# Interface mutations in an antibody Fv against a bacterial anti-anti-sigma factor

The starting design is an antibody Fv modelled against a largely helical face of a bacterial anti-anti-sigma factor. All structures and binding effects described here are computed, not measured.

Target: MSEVFKVTSRQAGKFIVIAVEGYINNLAGEKVLDEFNRRTAEGYRHFVLNLEKTQLVNSIGVSILIEMIEKTQEFNGSLAFCSLLPIIAKTFKIMGLTQYARVYETEAEAIAG

Starting design: VH: QVQLQESGPGLVKPSETLSLTCTVSGSSGSSYQDHWVRQPPGKGLEGLGVIVGKILKKYNSALMSRVTISKDNSKSQVSLKMSSLTAADTAVYYCARFEVRTHEVVWGQGTTVTVSS VL: DIQMTQSPSSLSASLGDRVTISCSASQGISNSLNWYQQKPDGTVKLLIYYASSLQSGVPSRFSGSGSGTDYTLTISSLQPEDIATYYCQQDLLVLWTFGGGTKLEIK

The predicted pose of the binder on its target:
């Protein structure tokens, strides 16, 4: 059961909120990317990743998140993160991810921006 | 199948800037990390830095003031620049691509750079 | 940067021997530890990733173990083609750092 994760999404105005539970590694990262791509095919361009229940992210997961950030920049959309646990926030800062995407304390703040 | 080939000058003078290019062919992945690694004569492998996609870059802390990595996807090229060369920078320089979703790592053949007056 | 300490720096063993190589990280790396083989011609090949996962096409005599800061590469029965230098490498935070290498020779 080392690979238990859950990825869901919902619409919030112009935003798609993708919620991720568990461990963002290659497996969960692929599901996040699949959901992102499905929603962009539906015409959405503004995304928030709610990582409230995300306990770990490895370098593979970060690489996939960077791909998503780059895609949103290419189509002039947006991608932001919210509700990071302290360990995730530290990881994102150390890897430099926070230079390329906004981080909000809550989902409500992210979808209001 | 993915192949990487380093190219650039074999001999450079101290204080000059090294420019190397890694040309990637046969790539089919969408998520990857591109690394530069060097190996001084008779010594071990030393990571120089990485570029993830086009935007996220991390460099070896001992070298970060002298090293820049960039990528040009239209040319399938990853570049390394290293300024203020000294004899200690004499090494074989490798590029490597880590395709993160398949866990495939492909290395170039390496290119020898000698820093000599 | 995370420092990797590898031992021994060189090793001589007979064909068929069980060989072990150790690697220690300056902090916990959560199994983000890989093992590479560098042949005498300079060719570098990934053997083991995530501490214990065998890369496709790598003979089953190679195995990896460990956790936290301490990791081991094992060759269960040394073969002539295993003459090489072996490196551990961590990638926890994207940047690669390598151990000093272990040169393996067959006596």
């Amino acid at each position: 059961m080392s690979e238990v994760f859950k990825v869901t999404s919902r619409q919030a105005g112009k935003f798609i909120v993708i919620a991720v539970e568990g461990y963002i590694n290659n497996l969960a990262g692929e599901k996040v990317l699949d959901e992102f791509n499905r929603r962009t095919a539906e015409g959405y361009r503004h995304f928030v990743l709610n990582l409230e229940k995300t306990q770990l992210v490895n370098s593979i997961g970060v690489s996939i998140l960077i791909e998503m950030i780059e895609k949103t920049q290419e189509f002039n959309g947006s991608l932001a993160f919210c509700s990071l646990l302290p360990i995730i926030a530290k990881t994102f800062k150390i890897m430099g991810l926070t230079q390329y995407a906004r981080v909000y304390e809550t989902e409500a703040e992210a979808i209001a921006g | 199948q993915v192949q990487l080939q380093e190219s650039g000058p074999g001999l450079v003078k101290p204080s000059e800037t090294l420019s190397l290019t890694c040309t990637v062919s046969g790539s089919s992945g969408s998520s990857y990390q591109d690394h530069w690694v060097r190996q001084p004569p008779g010594k071990g492998l030393e990571g120089l830095g990485v570029i993830v996609g086009k935007i996220l870059k991390k460099y070896n802390s001992a070298l970060m003031s002298r090293v820049t990595i960039s990528k040009d996807n239209s040319k399938s090229q990853v570049s390394l620049k290293m300024s203020s060369l000294t004899a200690a920078d004499t090494a074989v320089y490798y590029c490597a691509r880590f395709e993160v979703r398949t866990h495939e790592v492909v290395w170039g053949q390496g290119t020898t750079v000698t820093v000599s007056s | 940067d995370i420092q990797m300490t590898q031992s021994p720096s060189s090793l001589s063993a007979s064909l068929g021997d069980r060989v072990t190589i150790s690697c220690s990280a300056s902090q916990g790396i959560s199994n983000s530890l890989n093992w590479y083989q560098q042949k005498p011609d300079g060719t570098v090949k990934l053997l083991i990733y995530y501490a214990s996962s065998l890369q496709s096409g790598v003979p089953s005599r190679f195995s990896g173990s460990g956790s936290g800061t301490d990791y081991t590469l094992t060759i269960s029965s040394l073969q002539p083609e295993d003459i090489a230098t072996y490196y551990c490498q961590q990638d926890l935070l994207v940047l690669w750092t390598f151990g000093g290498g272990t040169k393996l020779e067959i006596k």

Binder residues carry H: or L: for the heavy or light chain and are numbered sequentially along each; target residues have no prefix. CDR-H1 hydrogen-bonds to Ser63 and Glu67, CDR-H2 lies across Ile66, Glu70 and Tyr100, and CDR-H3 covers Ile60 and Ile64. CDR-L3 meets Ser59, Ile94 and Met95. Each variant is built on, and compared with, the template: the best design so far.

## H:Q33R + H:G53D + H:I55L + H:R101K

H:Gln33 hydrogen-bonds to Ser63, H:Gly53 grazes Ile66 and Glu70, H:Ile55 rests on Ile66, Glu70 and Tyr100, and H:Arg101 lies against Leu33 and Ile64. Predicted binding is greatly reduced. H:Arg33 adds bonds to Ser59, but H:Asp53 brings a negative charge beside Glu70, H:Leu55 loses Ile66, and H:Lys101 shifts to Glu30. Repulsion and lost hydrophobic packing plausibly contribute.

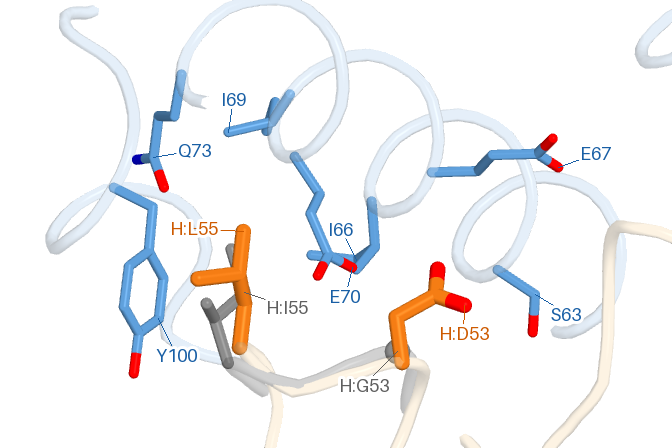
H:I55L and H:G53D near Ile66, Glu70 and Tyr100, with old side chains gray, new ones orange and target residues blue. These views use one predicted model apiece and draw its polar contacts as dashes; some don't hold up in repeat predictions, and the text doesn't count them.

## H:K54G + H:V100I

H:Lys54 bonds to Glu70 through its backbone, while H:Val100 touches Ile60 and Ser63. This pair reduces predicted binding. H:Ile100 additionally reaches Ile64, but H:Gly54 scarcely meets Glu70, perhaps because glycine loosens CDR-H2.

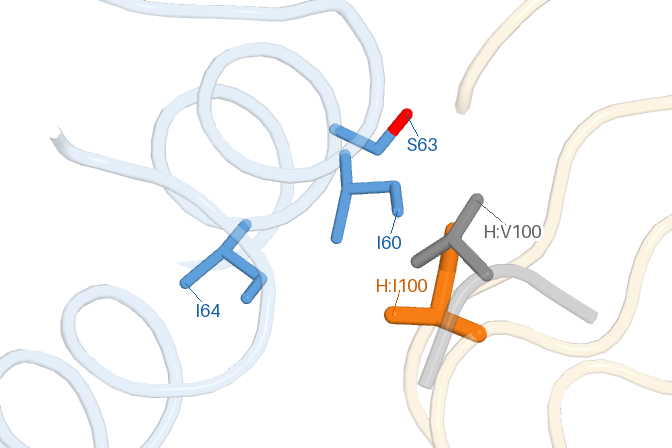
H:V100I beside Ile60, Ser63 and Ile64.

## H:S30I + H:S31K

Both CDR-H1 serines hydrogen-bond to Glu67. With isoleucine and lysine in their place, predicted binding is reduced. Both replacements merely pack against Glu67, although H:Lys31 also touches Leu33 and Ile64 and forms a salt bridge with Glu30. These gains apparently fail to replace small hydroxyls suited to a carboxylate.

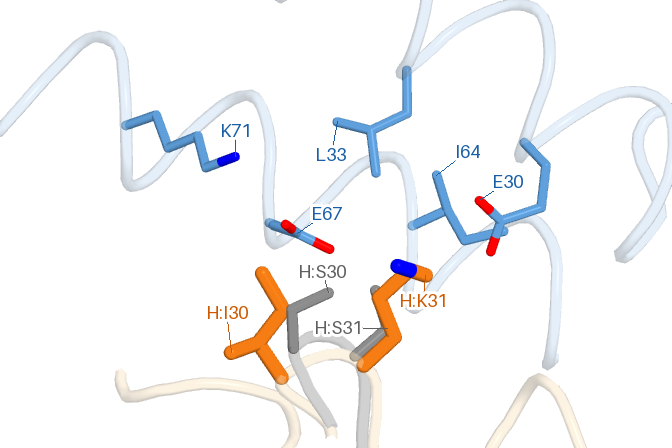
H:S31K and H:S30I among Glu30, Leu33, Ile64 and Glu67.

## H:V52D + H:K54P

In CDR-H2, H:Val52 sits on Ser63 and Ile66, near the backbone bond from H:Lys54 to Glu70. Predicted binding is essentially unchanged, and the template stays. H:Asp52 keeps the packing and hydrogen-bonds to Ser63, while H:Pro54 rests on Glu70. New contacts with Asn25, Asn26 and Asn58 elsewhere may offset lost bonds to Glu67 and Glu70.

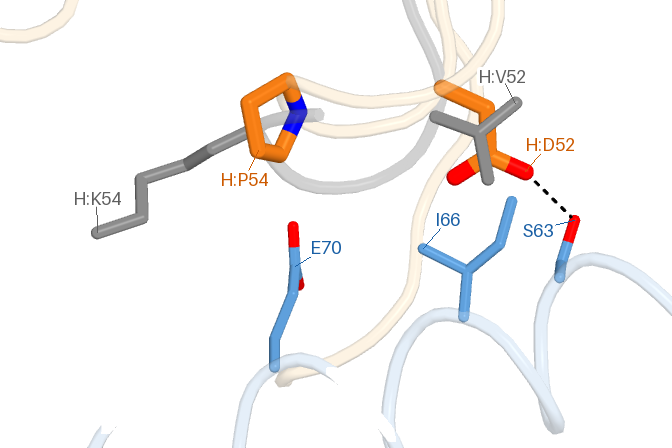
H:V52D and H:K54P facing Ser63, Ile66 and Glu70.

## H:S31Y + H:I55L + L:L92N + L:L93I

H:Ser31 bonds to Glu67, and H:Ile55 contacts Ile66, Glu70 and Tyr100. L:Leu92 skims Ser59 and Met95, while L:Leu93 covers Ile94 and Met95. The variant leaves predicted binding about unchanged and is set aside. H:Tyr31 packs against Glu67 and bonds to Glu70, H:Leu55 adds Gln73, and the light-chain replacements keep their predecessors' contacts, suggesting an even exchange.

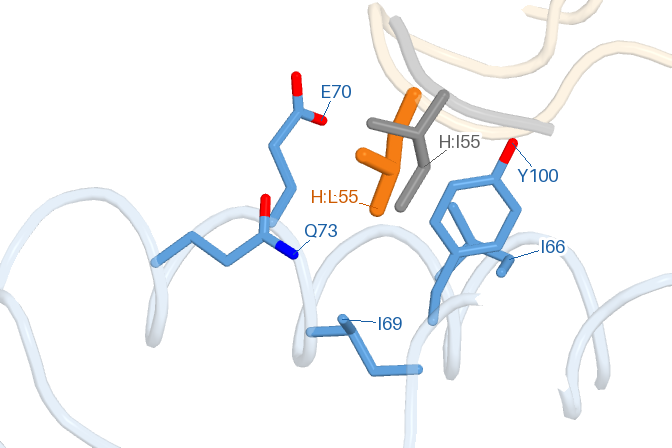
H:I55L amid Ile66, Glu70, Gln73 and Tyr100.

## H:S30N + H:L56V + H:K58P + L:L92F

H:Ser30 bonds to Glu67, H:Leu56 lies on Ile66 and Leu97, H:Lys58 bonds to the Ile94 backbone, and L:Leu92 only brushes the target. Predicted binding is reduced. L:Phe92 gains Asn58 and a backbone bond to Ser59, but all three heavy-chain replacements lose steady contact, which probably outweighs that gain.

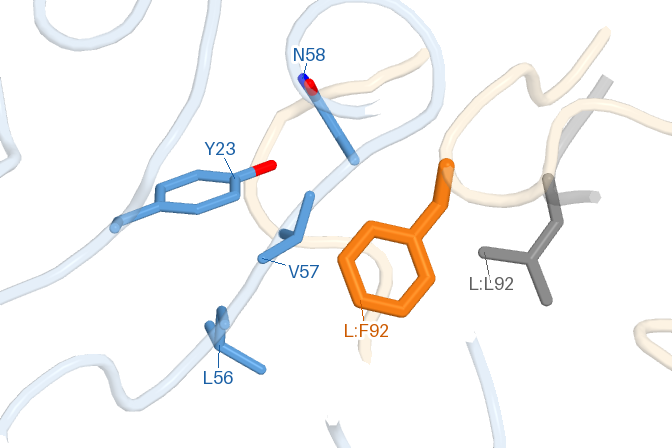
L:L92F near Tyr23, Leu56, Val57 and Asn58.

## H:S30T + H:K54N + H:K58Q + L:S30E

H:Ser30, H:Lys54 and H:Lys58 hydrogen-bond to Glu67, Glu70 and Ile94 respectively; L:Ser30 has no stable partner. Predicted binding is improved, and all four mutations enter the template. H:Thr30 keeps its bond, H:Asn54 adds a side-chain bond to Glu70, H:Gln58 bonds to the backbones of Ile94 and Met95, and L:Glu30 touches Leu56. The neutral amides seem well placed to donate hydrogen bonds, though this variant cannot apportion credit.

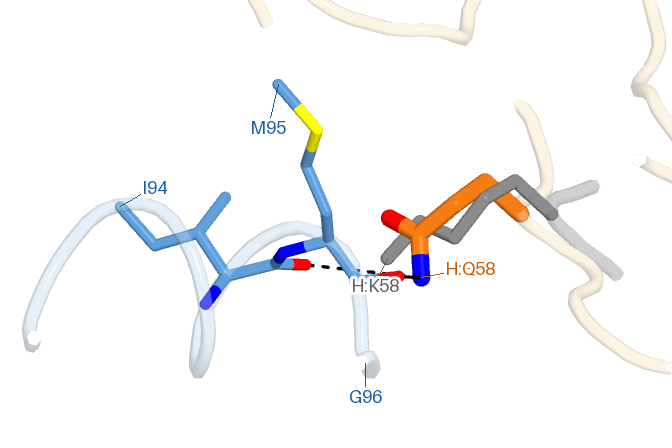
H:K58Q alongside Ile94, Met95 and Gly96.

## H:F98I + L:L93P

H:Phe98 contacts Ile60, and L:Leu93 now rests on Met95. With predicted binding effectively unchanged, neither mutation is kept. H:Ile98 leaves the target, whereas L:Pro93 bonds through its backbone to Ser59 and packs against Thr91 and Met95. Gains and losses, here and elsewhere, appear to cancel.

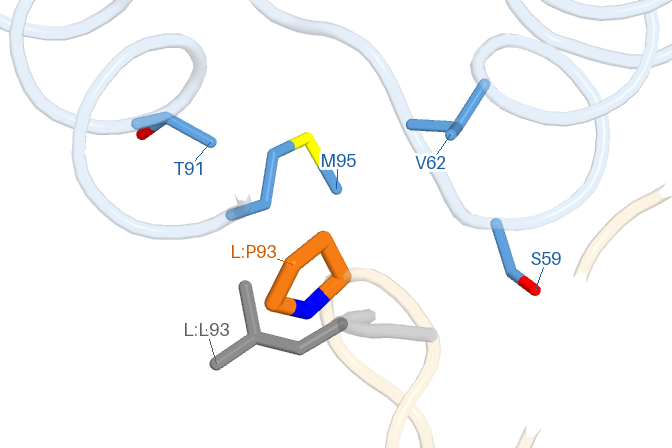
L:L93P with Ser59, Val62, Thr91 and Met95.

## H:N54K + H:Q58K

Lysines return in place of the amides that engage Glu70, Ile94 and Met95. The reversion reduces predicted binding. Packing at both positions persists, but the side-chain bond to Glu70 and the bond to the Met95 backbone disappear. At least one amide therefore seems to matter, probably through its hydrogen bonding.

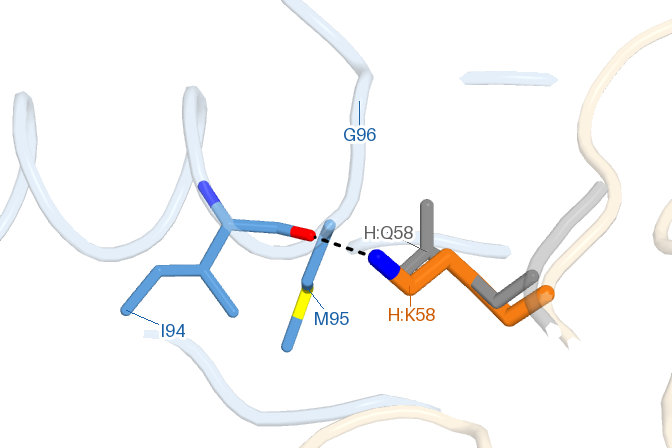
H:Q58K next to Ile94, Met95 and Gly96.

## H:Q33S + H:N54K + H:Q58L + L:S32L

H:Gln33 bonds to Ser59 and Ser63, H:Asn54 to Glu70, and H:Gln58 to Ile94 and Met95; L:Ser32 grazes Tyr23 and Asn58. Predicted binding is sharply reduced. H:Ser33, presumably too short, loses contact, and H:Leu58 touches Met95 without hydrogen bonding. A salt bridge from H:Lys54 to Glu74 and packing of L:Leu32 against Asn58 apparently cannot compensate for the missing amides.

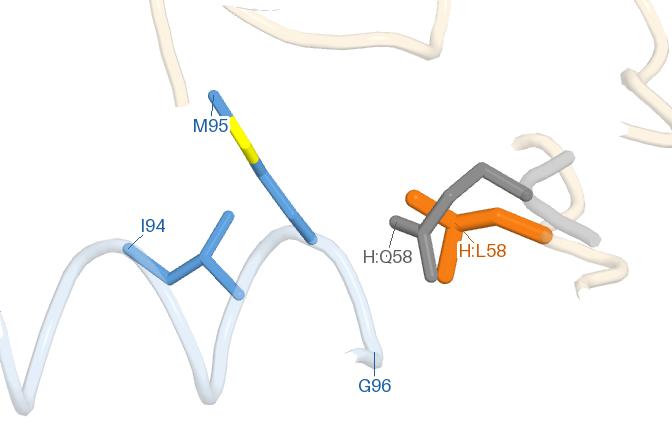
H:Q58L opposite Ile94, Met95 and Gly96.

## H:T30V + H:S31K

The hydroxyls of H:Thr30 and H:Ser31 both bond to Glu67. Replacing them reduces predicted binding. H:Val30 disengages, and H:Lys31 again pairs with Glu30. As before, the cost could lie in removing both hydroxyls or in accommodating lysine.

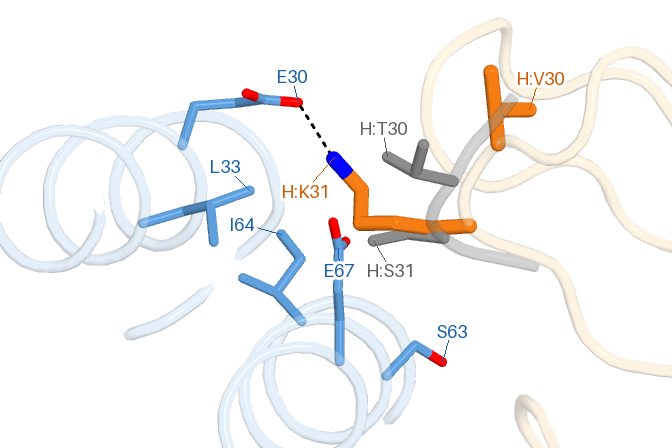
H:S31K and H:T30V near Glu30, Ile64 and Glu67.

## H:Y32V + L:D91G

H:Tyr32 makes no lasting target contact, and L:Asp91 bonds to Ser59 through its backbone. Predicted binding is improved, making this variant the template. H:Val32 remains out of contact and L:Gly91 keeps the same bond, so these contacts do not explain the gain.

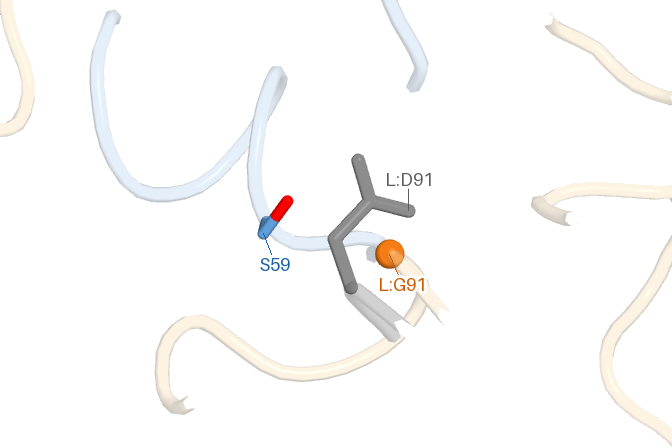
L:D91G beside Ser59.

## H:T30H + H:R101H + L:L93V + L:V94Y

H:Thr30 bonds to Glu67, while H:Arg101 now touches Leu33 and forms a salt bridge with Glu30. L:Leu93 and L:Val94 contact Met95, the latter also Ser59. Here predicted binding is greatly reduced. H:His30 and L:Val93 hardly reach the target, L:Tyr94 keeps the valine's partners, and H:His101 trades Leu33 and the salt bridge for Ile64 and hydrogen bonds to Glu30 and Glu67. L:Tyr50 also loses Asn26 and Ile60, so the damage may be cumulative.

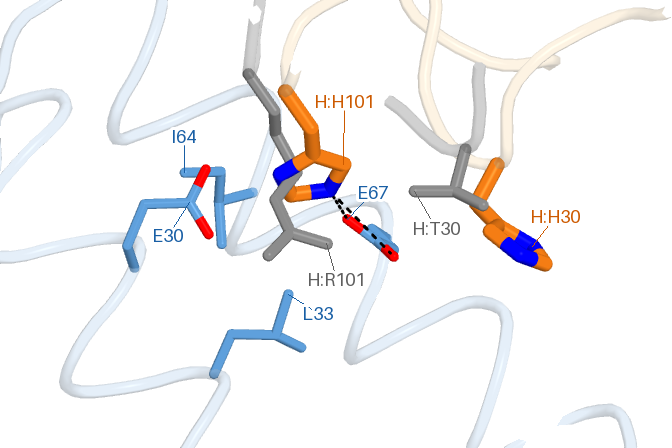
H:R101H and H:T30H among Glu30, Leu33, Ile64 and Glu67.

## H:T30R + H:R101K

These mutations again replace the threonine bonded to Glu67 and the arginine on Glu30 and Leu33. Predicted binding is roughly unchanged, and the template stands. H:Arg30 forms a salt bridge with Glu74, and H:Lys101 with Glu67. These may balance the lost contacts and the closeness of H:Arg30 to the positive Lys71.

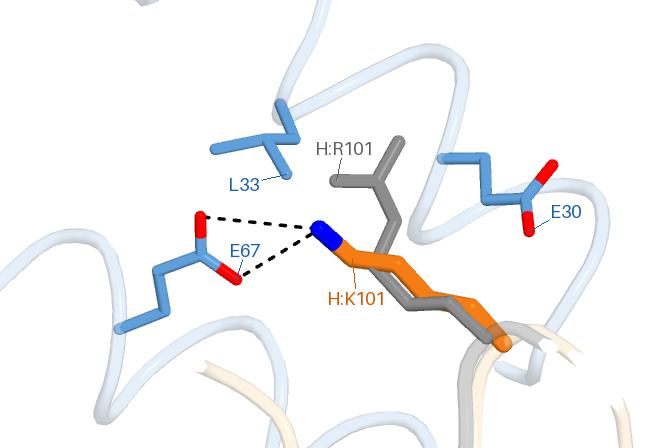
H:R101K with Glu30, Leu33 and Glu67.

## H:F98L + L:W96R

H:Phe98 lies on Ile60, whereas L:Trp96 in CDR-L3 has no consistent target partner. The pair improves predicted binding and is retained. H:Leu98 preserves the Ile60 contact that isoleucine lost, and L:Arg96 donates a new hydrogen bond to Ser59, a plausible but unisolated source of the gain. Elsewhere, H:Leu56 shifts toward Met95 and Gly96, and H:Thr30 loses its bond to Glu67.

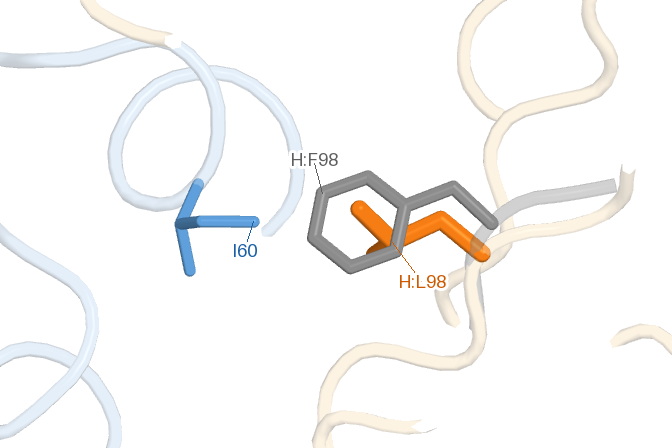
H:F98L against Ile60.

## The resulting design and the target's preferences

The best design combines H:S30T + H:Y32V + H:K54N + H:K58Q + H:F98L + L:S30E + L:D91G + L:W96R. Its predicted binding is greatly improved over the start, and its interface is modelled with confidence.

Final design: VH: QVQLQESGPGLVKPSETLSLTCTVSGSSGTSVQDHWVRQPPGKGLEGLGVIVGNILKQYNSALMSRVTISKDNSKSQVSLKMSSLTAADTAVYYCARLEVRTHEVVWGQGTTVTVSS VL: DIQMTQSPSSLSASLGDRVTISCSASQGIENSLNWYQQKPDGTVKLLIYYASSLQSGVPSRFSGSGSGTDYTLTISSLQPEDIATYYCQQGLLVLRTFGGGTKLEIK

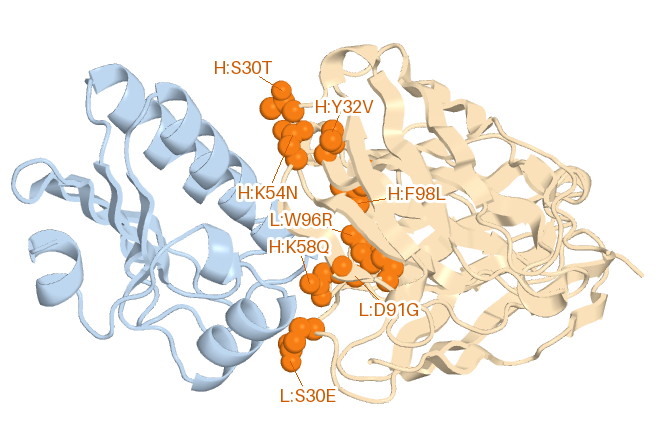
The final complex, with the target pale blue, the binder pale orange and side chains that differ from the start as orange spheres.

The predictions favor hydrophobic packing bordered by well-placed hydrogen bonds. Aliphatic side chains at H:55 and H:56 cover Ile66, Met95 and Tyr100, and those at H:98 and H:100 cover Ile60 and Ile64, with H:Arg101 lying along Glu30 and Leu33. Amides suit H:33, H:54 and H:58, facing Ser63, Glu70 and the Met95 backbone respectively, and a hydroxyl at H:31 suits Glu67. Ser59 is held by L:Arg96 and the backbones of L:Gly91 and L:Leu92, while L:Glu30, L:Ser32 and L:Tyr50 engage the loops around Tyr23 and Asn58.

Although every mutation is tested in company, the predictions argue against an acid at H:53, glycine at H:54, shortened side chains at H:33 or H:56, and lysine at H:31 beside an aliphatic H:30. They also disfavor giving up the amide hydrogen bonds, even when a new salt bridge forms.